The binder covers a mostly helical patch on the LuxR-type helix-turn-helix domain of DesR, a transcriptional regulator from Bacillus subtilis. This surface includes a short loop and presents lysines and arginines among small polar and hydrophobic side chains.

Target sequence: LYSEANPLTDREKEVLELVADGKNTKEIAQELSIKSGTVRNYISMILEKLEVKNRIEAITRSKEKG

Starting antibody Fv: VH: QVQLVQSGAEVKKPGSSVKVSCKASGGSSSNYAISWVRQAPGQGLEYLGEVFPDSGKTNYNKKFKGRVTITADKSTSTAYMELSSLRSEDTAVYYCARDEYDDDDGFDSIYYWGQGTMVTVSS VL: DVVMTQSPLSLPVTLGQPASISCRSSQSLLDEYGDSPLNWFQQRPGQSPRRLIYKASNRDSGVPDRFSGSGSGTDFTLKISRVEAEDVGVYYCMQDLREPETFGQGTKLEIK

Co-folded model of the target and the binder:
């Protein structure tokens, strides 16, 4: 957990795991059966909650926390 | 080109249910959401929900959750929307719609529309 | 839910003149790439909706170049540089970033 005020939701964690596995937006959308816009929104929220600027930093932050 | 052909007009009594079909033909077998959108006479468009045919997974507008059931039969390329406990304000044209990916990043959004199905709820 | 507010709701236009329709969202529509999944649909009288613009500014194939979209985040605009008689109908914006998808109220374009 990076912040008590705004932790990642279970779905956000699931999306982040797929990002860390190297999946792109289309692949994540298809795997989770959600629209691409929804994937982009989850990633946007993940970036905000982790206080990082991009997917690469999100992956790095995720690995630091375990 | 994808075509979406919907079932014919329905006249229903309050309290009953209606099930509208939407058959997709042409285009890719890729898993694209089939969405349902309605339009009451003289009114705007209102999103009901969607189904992903490969998984059967659905997402509903919570305004209609509990009354709407959206399903898909991949073997027949047909999606269904069932609305229960009908009221007079459910009188509307019901459209099915399908997404299309428009770029390499996998962006998708509603692009193909069925012809619409008029559902009239009257006593 | 994201509320999409269009203005004007009624837009009488003289043939050959420009038209502009505003769409404002109650929440930012910026995705991780800096794009906004904001669509514009045209519904001619008696017809199903037709997509004109996707991702705020991308014109679909077969849509005349007199139609253009712009904007990002919360404020979006559809412009018609020279209105023609065939442009009569209702125009809707729709956001496709946050569940559930939501439409604006519609803008009825009429020739005066």
């Amino acid at each position: 957990l990076y912040s008590e005020a705004n932790p990642l939701t279970d779905r956000e964690k699931e999306v982040l795991e797929l990002v860390a596995d190297g999946k792109n937006t289309k692949e994540i959308a298809q795997e989770l059966s959600i629209k691409s816009g929804t994937v982009r929104n989850y990633i946007s929220m993940i970036l905000e909650k982790l206080e990082v600027k991009n997917r690469i930093e999100a992956i790095t932050r995720s690995k630091e926390k375990g | 080109q994808v075509q979406l052909v919907q079932s014919g007009a329905e006249v229903k009594k309050p309290g009953s249910s209606v099930k509208v079909s939407c058959k997709a033909s042409g285009g890719s077998s890729s898993n694209y959401a089939i969405s349902w959108v309605r339009q009451a006479p003289g009114q705007g468009l209102e999103y009901l929900g969607e189904v992903f045919p490969d998984s059967g997974k659905t997402n509903y507008n919570k305004k209609f959750k509990g009354r709407v059931t959206i399903t898909a039969d991949k073997s027949t390329s047909t999606a269904y929307m069932e609305l229960s406990s009908l009221r007079s304000e459910d009188t509307a044209v019901y459209y099915c719609a399908r997404d299309e990916y428009d770029d390499d990043d996998g962006f998708d959004s509603i692009y193909y529309w069925g012809q619409g199905t008029m559902v009239t709820v009257s006593s | 839910d994201v509320v999409m507010t269009q203005s004007p709701l009624s837009l009488p236009v003289t043939l050959g003149q420009p038209a502009s329709i505003s769409c404002r969202s109650s929440q930012s529509l910026l995705d991780e790439y800096g794009d906004s999944p904001l669509n514009w649909f045209q519904q001619r009288p008696g017809q199903s909706p037709r997509r004109l613009i996707y991702k705020a500014s991308n014109r679909d194939s077969g849509v005349p170049d007199r139609f253009s979209g712009s904007g990002s985040g919360t404020d979006f605009t559809l412009k018609i540089s020279r209105v023609e008689a065939e442009d009569v109908g209702v125009y809707y914006c729709m956001q496709d970033l946050r569940e559930p998808e939501t439409f604006g109220q519609g803008t009825k374009l009429e020739i005066k």

Every structure and every effect on binding here is computed, not measured. Binder residues carry VH or VL and are numbered sequentially along each chain; residues without a prefix belong to DesR. Each trial alters the working design, the best so far.

What does VH K57E/VL E99W do to the starting design? The modelled interface deteriorates sharply. VH K57, in CDR-H2, lies near the like-charged R11 but hydrogen-bonds to the L32 backbone and rests against S33, while VL E99 in CDR-L3 touches T38. The mutant cannot be placed reliably, so its contacts are unknown and neither mutation can be singled out.

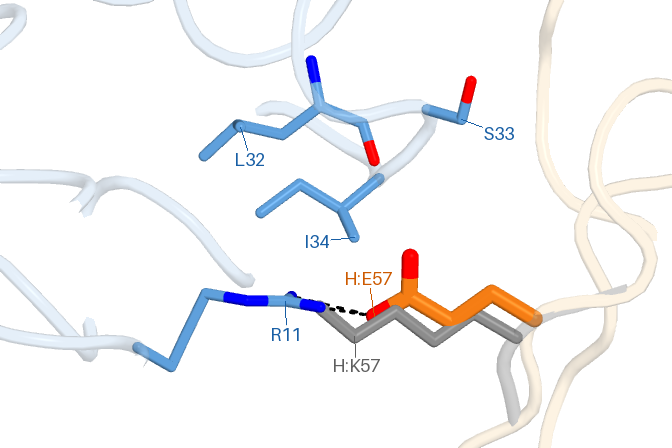
VH K57E near R11, L32 and S33, with the old binder overlaid on the new pose, the old side chain gray, the new one orange and target residues blue. These views use one predicted model apiece and draw its polar contacts as dashes; only those that persist from model to model count as bonds in the text.

How does VH D108P/VL L97P fare? It underperforms in silico. Originally VH D108 in CDR-H3 hydrogen-bonds to S36, and VL L97 in CDR-L3 lies against G37, R40 and N41. Proline lacks an amide hydrogen and restricts the backbone, which could disturb either loop, but no dependable pose emerges to check this.

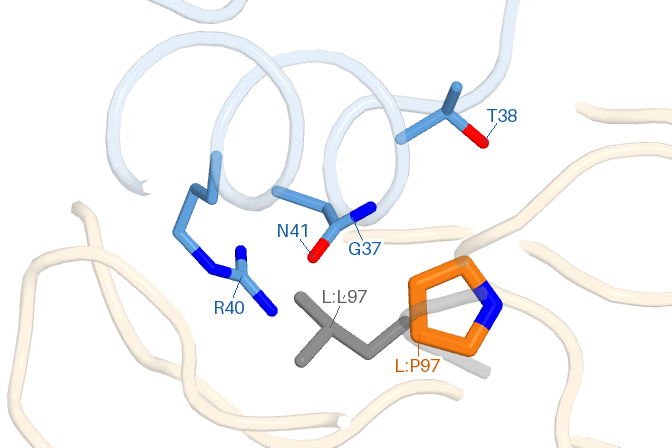
VL L97P beside G37, T38, R40 and N41.

What follows from VH F52W? The modelled interface probably deteriorates. Like the phenylalanine, the tryptophan covers the S33, I34 and K35 loop, and it adds a hydrogen bond to the S33 backbone. Elsewhere some contacts form, but the bonds from VL Y33 to T25 and VL R98 to N41 disappear, suggesting that the larger ring unsettles the overall fit.

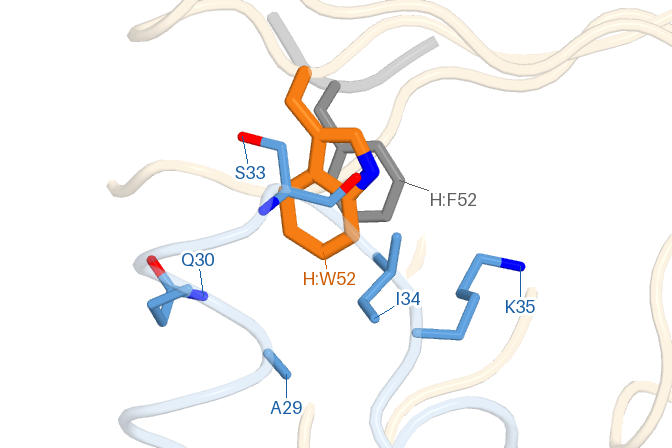
VH F52W with S33, I34 and K35.

What happens with VL E32D/Y33F in CDR-L1? This pair underperforms badly in silico. In the working design, VL E32 forms a salt bridge with R55, and VL Y33 leans on R40 while hydrogen-bonding to T25 and R55. Removing the tyrosine hydroxyl may be costly, but the acid is shortened too, and the new pose is too uncertain to interpret.

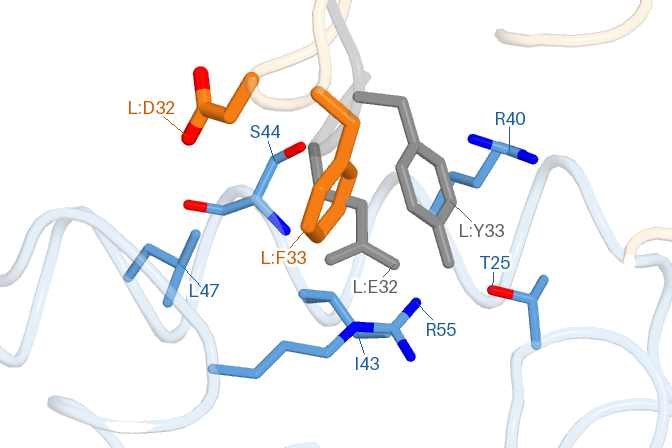
VL E32D/Y33F near T25, R40, I43 and R55.

And VH K57N/I110L? The modelled interface deteriorates. Asparagine removes the positive charge near R11 but may be too short to reach L32 and S33 as lysine does; VH I110 only grazes K35 to begin with. Without a trustworthy pose the cause stays open, and the starting sequence remains the working design.

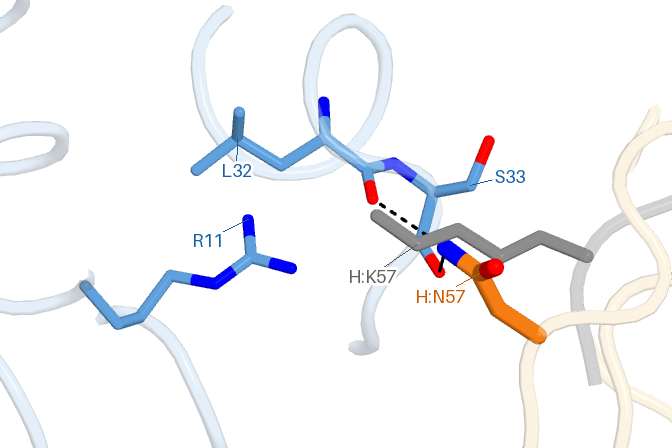
VH K57N with R11, L32 and S33.

How does VL L97F compare? It outperforms the starting design in silico. Leucine touches G37, R40 and N41, whereas phenylalanine rests on R40 and N41, and neighbouring VL R98 loses its hydrogen bond to N41. A flat ring plausibly fits the planar arginine and asparagine groups better than a branched chain. The mutation enters the working design.

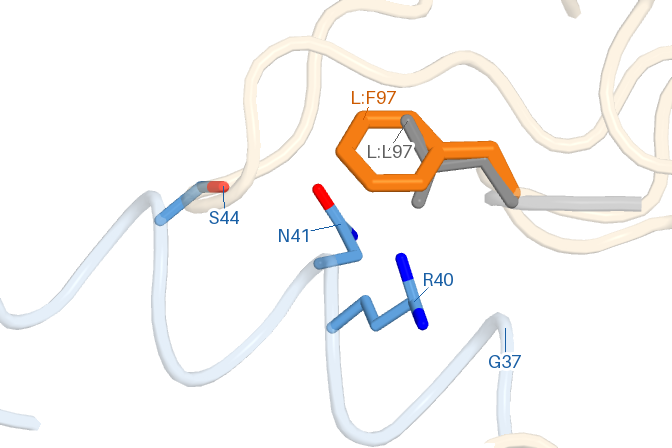
VL L97F beside G37, R40, N41 and S44.

What comes of VH E50Y/D104A? The modelled interface improves, and both mutations are carried forward. At VH position 50 in CDR-H2, tyrosine gives up glutamate's salt bridge but still lies against K35, which gains a hydrogen bond from framework residue VH Y47. In CDR-H3, alanine drops the aspartate's bond to the T25 backbone. The VH N31 backbone also picks up Q30. This trial alone cannot apportion the gain.

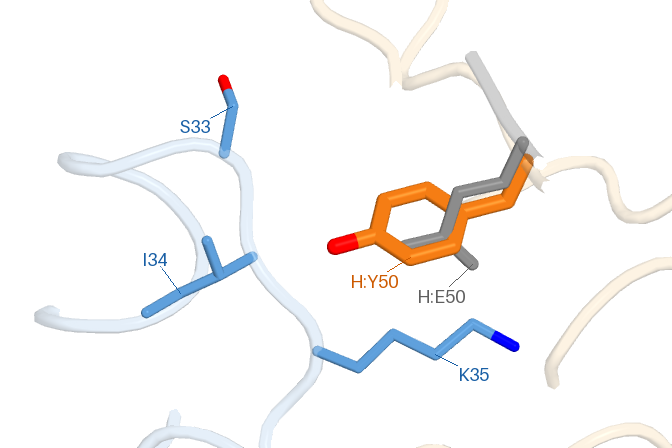
VH E50Y next to S33, I34 and K35.

Does VH S35E/Y101Q change the picture? The modelled interface holds about level, so neither mutation is kept. In CDR-H1, glutamate replaces serine's hydrogen bond to K35 with a salt bridge, but VH D99 and VH Y47 lose their bonds to that lysine. Glutamine in CDR-H3 gives up tyrosine's contact with K26. K35 seems merely to exchange partners.

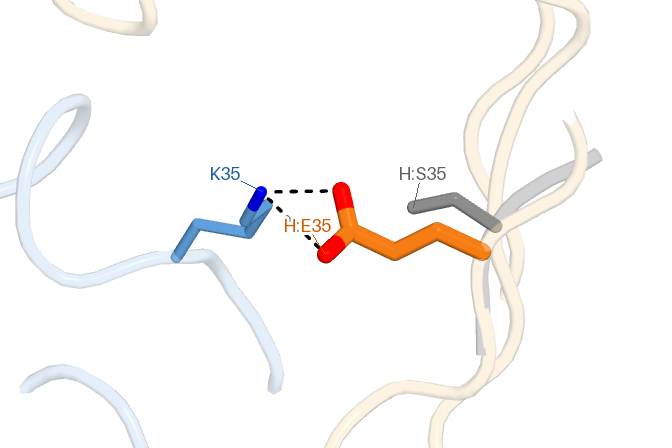
VH S35E with K35.

What is the effect of VH F52W/K57R? The pair underperforms in silico. Tryptophan extends to A29 and Q30 but leaves K35, which phenylalanine covers. Arginine keeps lysine's contact with S33 and bonds to its backbone, while putting positive charge near R11. The salt bridge from VH D99 to K35 and the VH D108 backbone bond to S36 vanish, perhaps outweighing the additions.

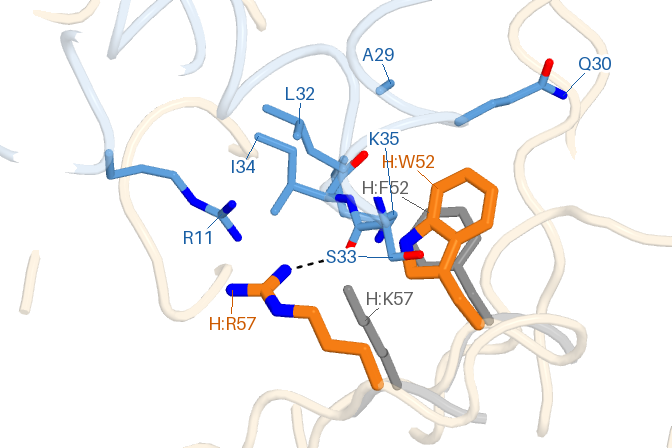
VH F52W/K57R among R11, A29, Q30, S33, I34 and K35.

Where does VH F52N/VL R98Q lead? Here the modelled interface deteriorates. Asparagine touches only S33, where phenylalanine spans S33 through K35, and VL position 98 hardly reaches N41 with either side chain. Lost coverage of the loop is a reasonable explanation, although the mutations are not tested separately.

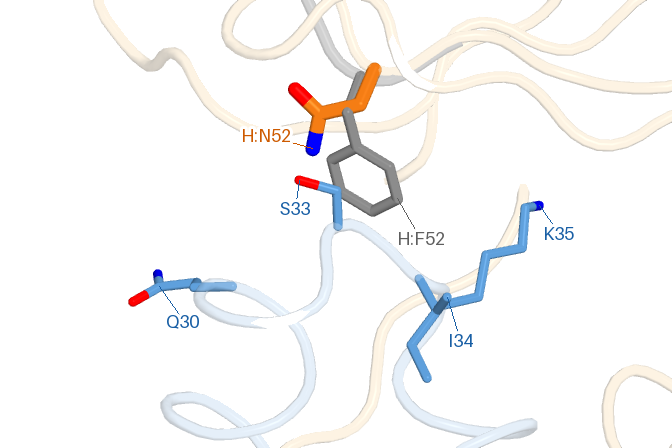
VH F52N near Q30, S33, I34 and K35.

What about VL E32D alone? It performs much like the working design in silico and is not adopted. The shorter acid retains both the I43 contact and the R55 salt bridge. That tolerance points toward VL Y33F, or the combination, as the trouble with VL E32D/Y33F, though the working design has since changed.

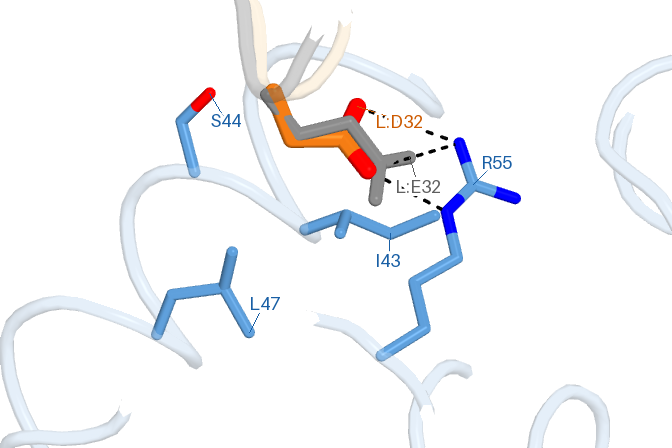
VL E32D with I43, S44, L47 and R55.

How does VL E32D/Y33E turn out? It outperforms the working design in silico and takes its place. VL D32 keeps I43 and R55, and its backbone now hydrogen-bonds to S44. At VL position 33, tyrosine's packing against R40 and hydrogen bond to R55 give way to a salt bridge with R40. Since VL E32D alone is neutral, the glutamate appears to make the difference in this pairing, presumably by complementing the arginine-rich patch.

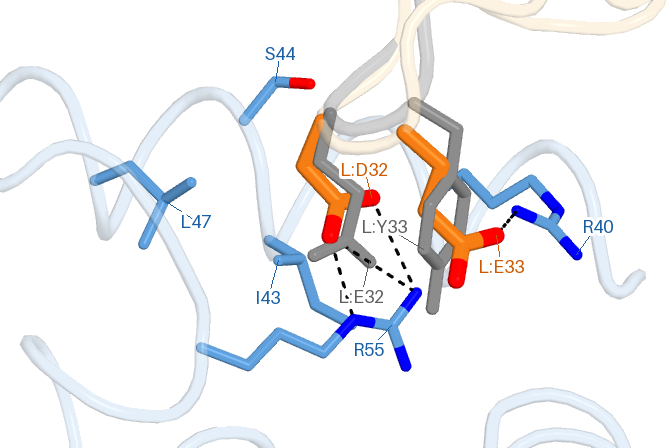
VL E32D/Y33E beside R40, I43, S44 and R55.

What does VL P37S bring? The modelled interface is essentially unchanged, and proline stays. This CDR-L1 proline only brushes G37, while serine hydrogen-bonds to R40. However, R40 loses its bond to the VH D105 backbone, and VL E33 switches from R40 to R55, so gains and losses may cancel.

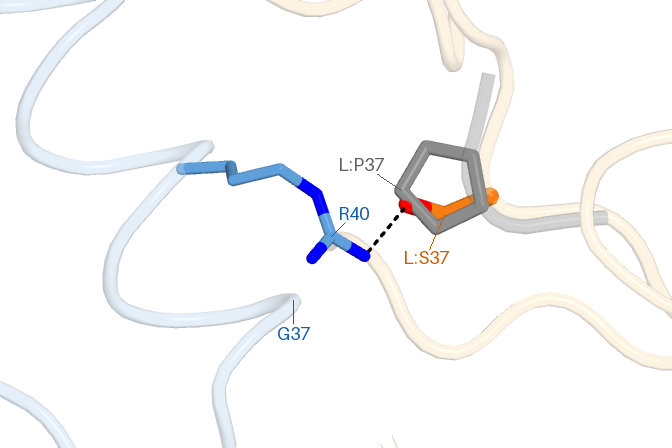
VL P37S with G37 and R40.

What results from VL D32E/F97L? Restoring these starting residues makes the design underperform in silico. Glutamate preserves aspartate's links to I43, S44 and R55, and leucine still touches R40 and N41, but R40 loses contact with VH D105 and VH F107. The earlier single mutations suggest that the missing ring matters more than the longer acid.

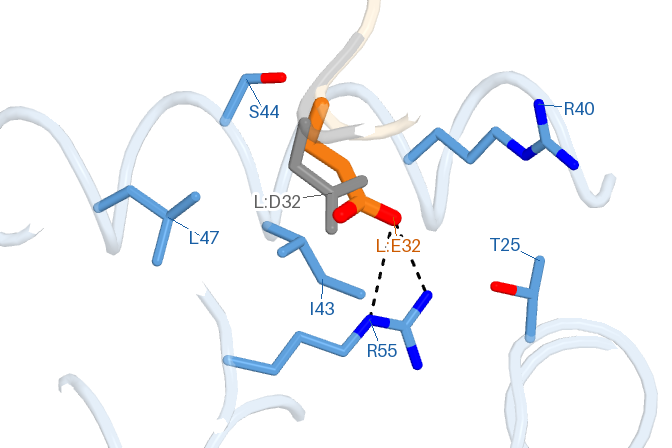
VL D32E near R40, I43, S44 and R55.

How does the design respond to VL D96Q in CDR-L3? Its modelled interface deteriorates severely. The aspartate scarcely meets G37 and T38, and glutamine makes only glancing contacts, yet the whole binder shifts, losing hydrogen bonds to Q30, S33 and K35 while forming others. The aspartate may support loop shape or charge balance; its direct contacts do not explain the result.

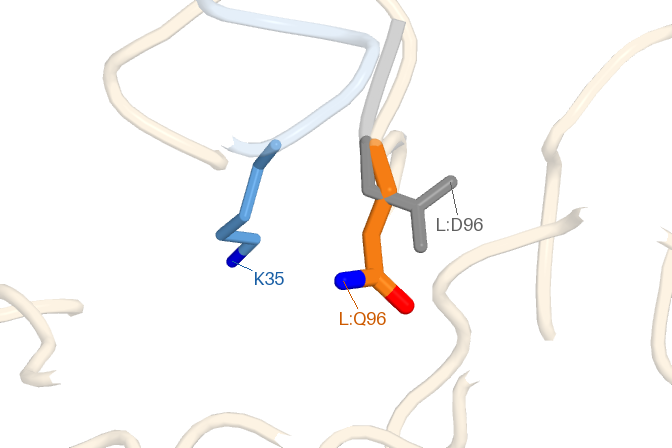
VL D96Q near K35, with the old binder overlaid on the new pose.

What does VL F97Y do? The two designs are roughly tied in silico, so phenylalanine remains. Tyrosine keeps the ring against R40 and N41 and adds a hydrogen bond to S44, while VH D105 and VH F107 lose hold of R40. Either aromatic side chain appears to suit this position.

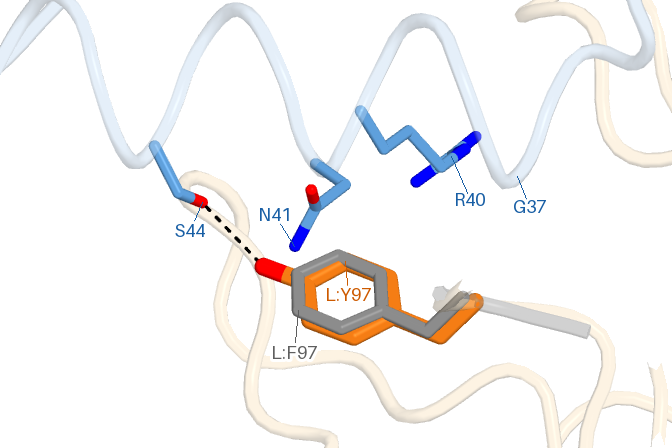
VL F97Y beside R40, N41 and S44.

What happens with VH Y50E? This reversal underperforms in silico. Glutamate touches K35, as tyrosine does, and recovers the salt bridge, but the bonds from VH Y47 to K35 and VH N31 to Q30 are lost. The single mutation shows that tyrosine contributes in its own right. With VH D99 and VL E101 already supplying charge, K35 may gain more from a ring along its aliphatic stem than from another acid.

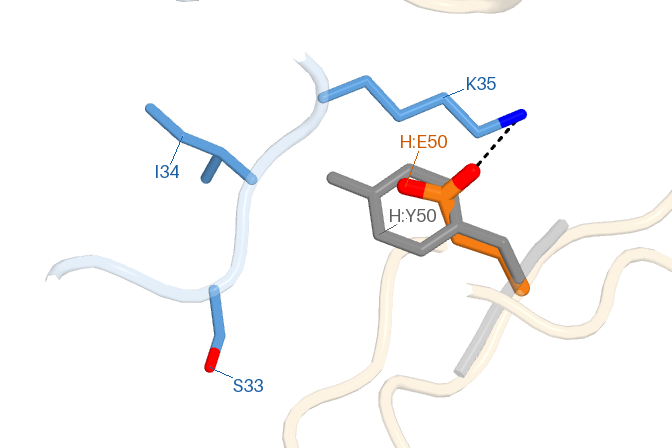
VH Y50E with S33, I34 and K35.

How does VH F52Y perform? The modelled interface is about as good as before, and the mutation is left out. Tyrosine stays against S33 and I34 and bonds to the I34 backbone, but no longer covers K35 as phenylalanine does, apparently an even trade.

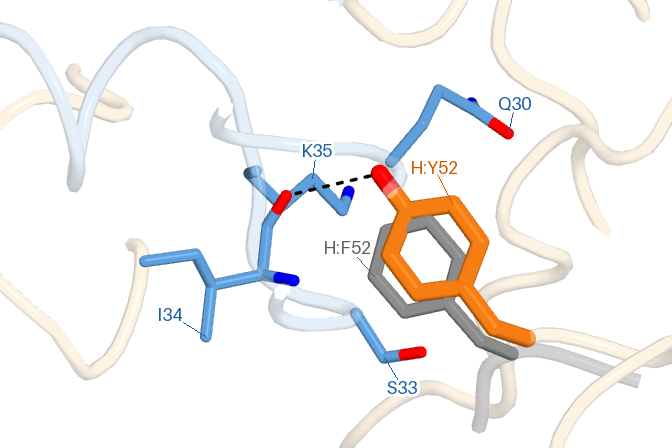
VH F52Y near Q30, S33, I34 and K35.

The best design overall combines VH E50Y/D104A with VL E32D/Y33E/L97F. It far outperforms the starting design in silico, and its interface is predicted with confidence.

Final sequence: VH: QVQLVQSGAEVKKPGSSVKVSCKASGGSSSNYAISWVRQAPGQGLEYLGYVFPDSGKTNYNKKFKGRVTITADKSTSTAYMELSSLRSEDTAVYYCARDEYDDADGFDSIYYWGQGTMVTVSS VL: DVVMTQSPLSLPVTLGQPASISCRSSQSLLDDEGDSPLNWFQQRPGQSPRRLIYKASNRDSGVPDRFSGSGSGTDFTLKISRVEAEDVGVYYCMQDFREPETFGQGTKLEIK

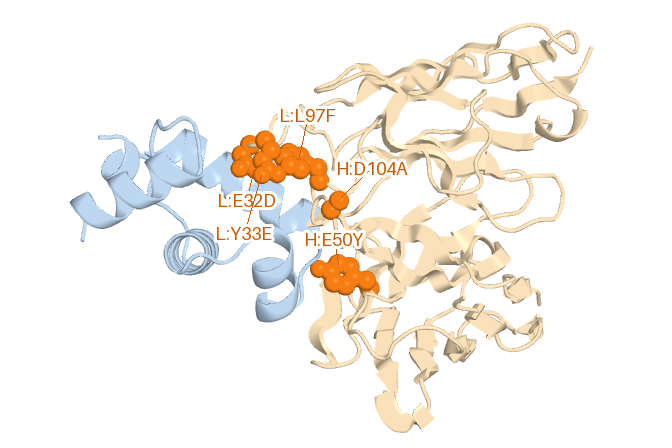
The whole final complex, with DesR pale blue, the binder pale orange and side chains that differ from the start as orange spheres.

The predictions favor a binder that meets the basic residues of DesR with both acids and aromatic rings. Around K35, that means salt bridges from VH D99 and VL E101, hydrogen bonds from VH S35 and VH Y47, and tyrosine at VH position 50. Phenylalanine or tyrosine at VH position 52 covers the adjoining loop, while VH D108 hydrogen-bonds to S36. Around R40 and R55, the preferred arrangement is an acidic run at VL positions 31 to 33, with either acid tolerated in the middle, plus phenylalanine or tyrosine at VL position 97 against R40 and N41.

The same predictions argue against glutamine at VL position 96, glutamate at VH position 50 and probably tryptophan at VH position 52. Replacing VH K57, shrinking VH F52, putting phenylalanine at VL position 33 and introducing prolines at contact positions in the CDR3 loops also look risky, though that evidence comes only from paired mutations. An extra hydrogen bond or salt bridge often brings no predicted gain on this surface when existing contacts are lost along the way.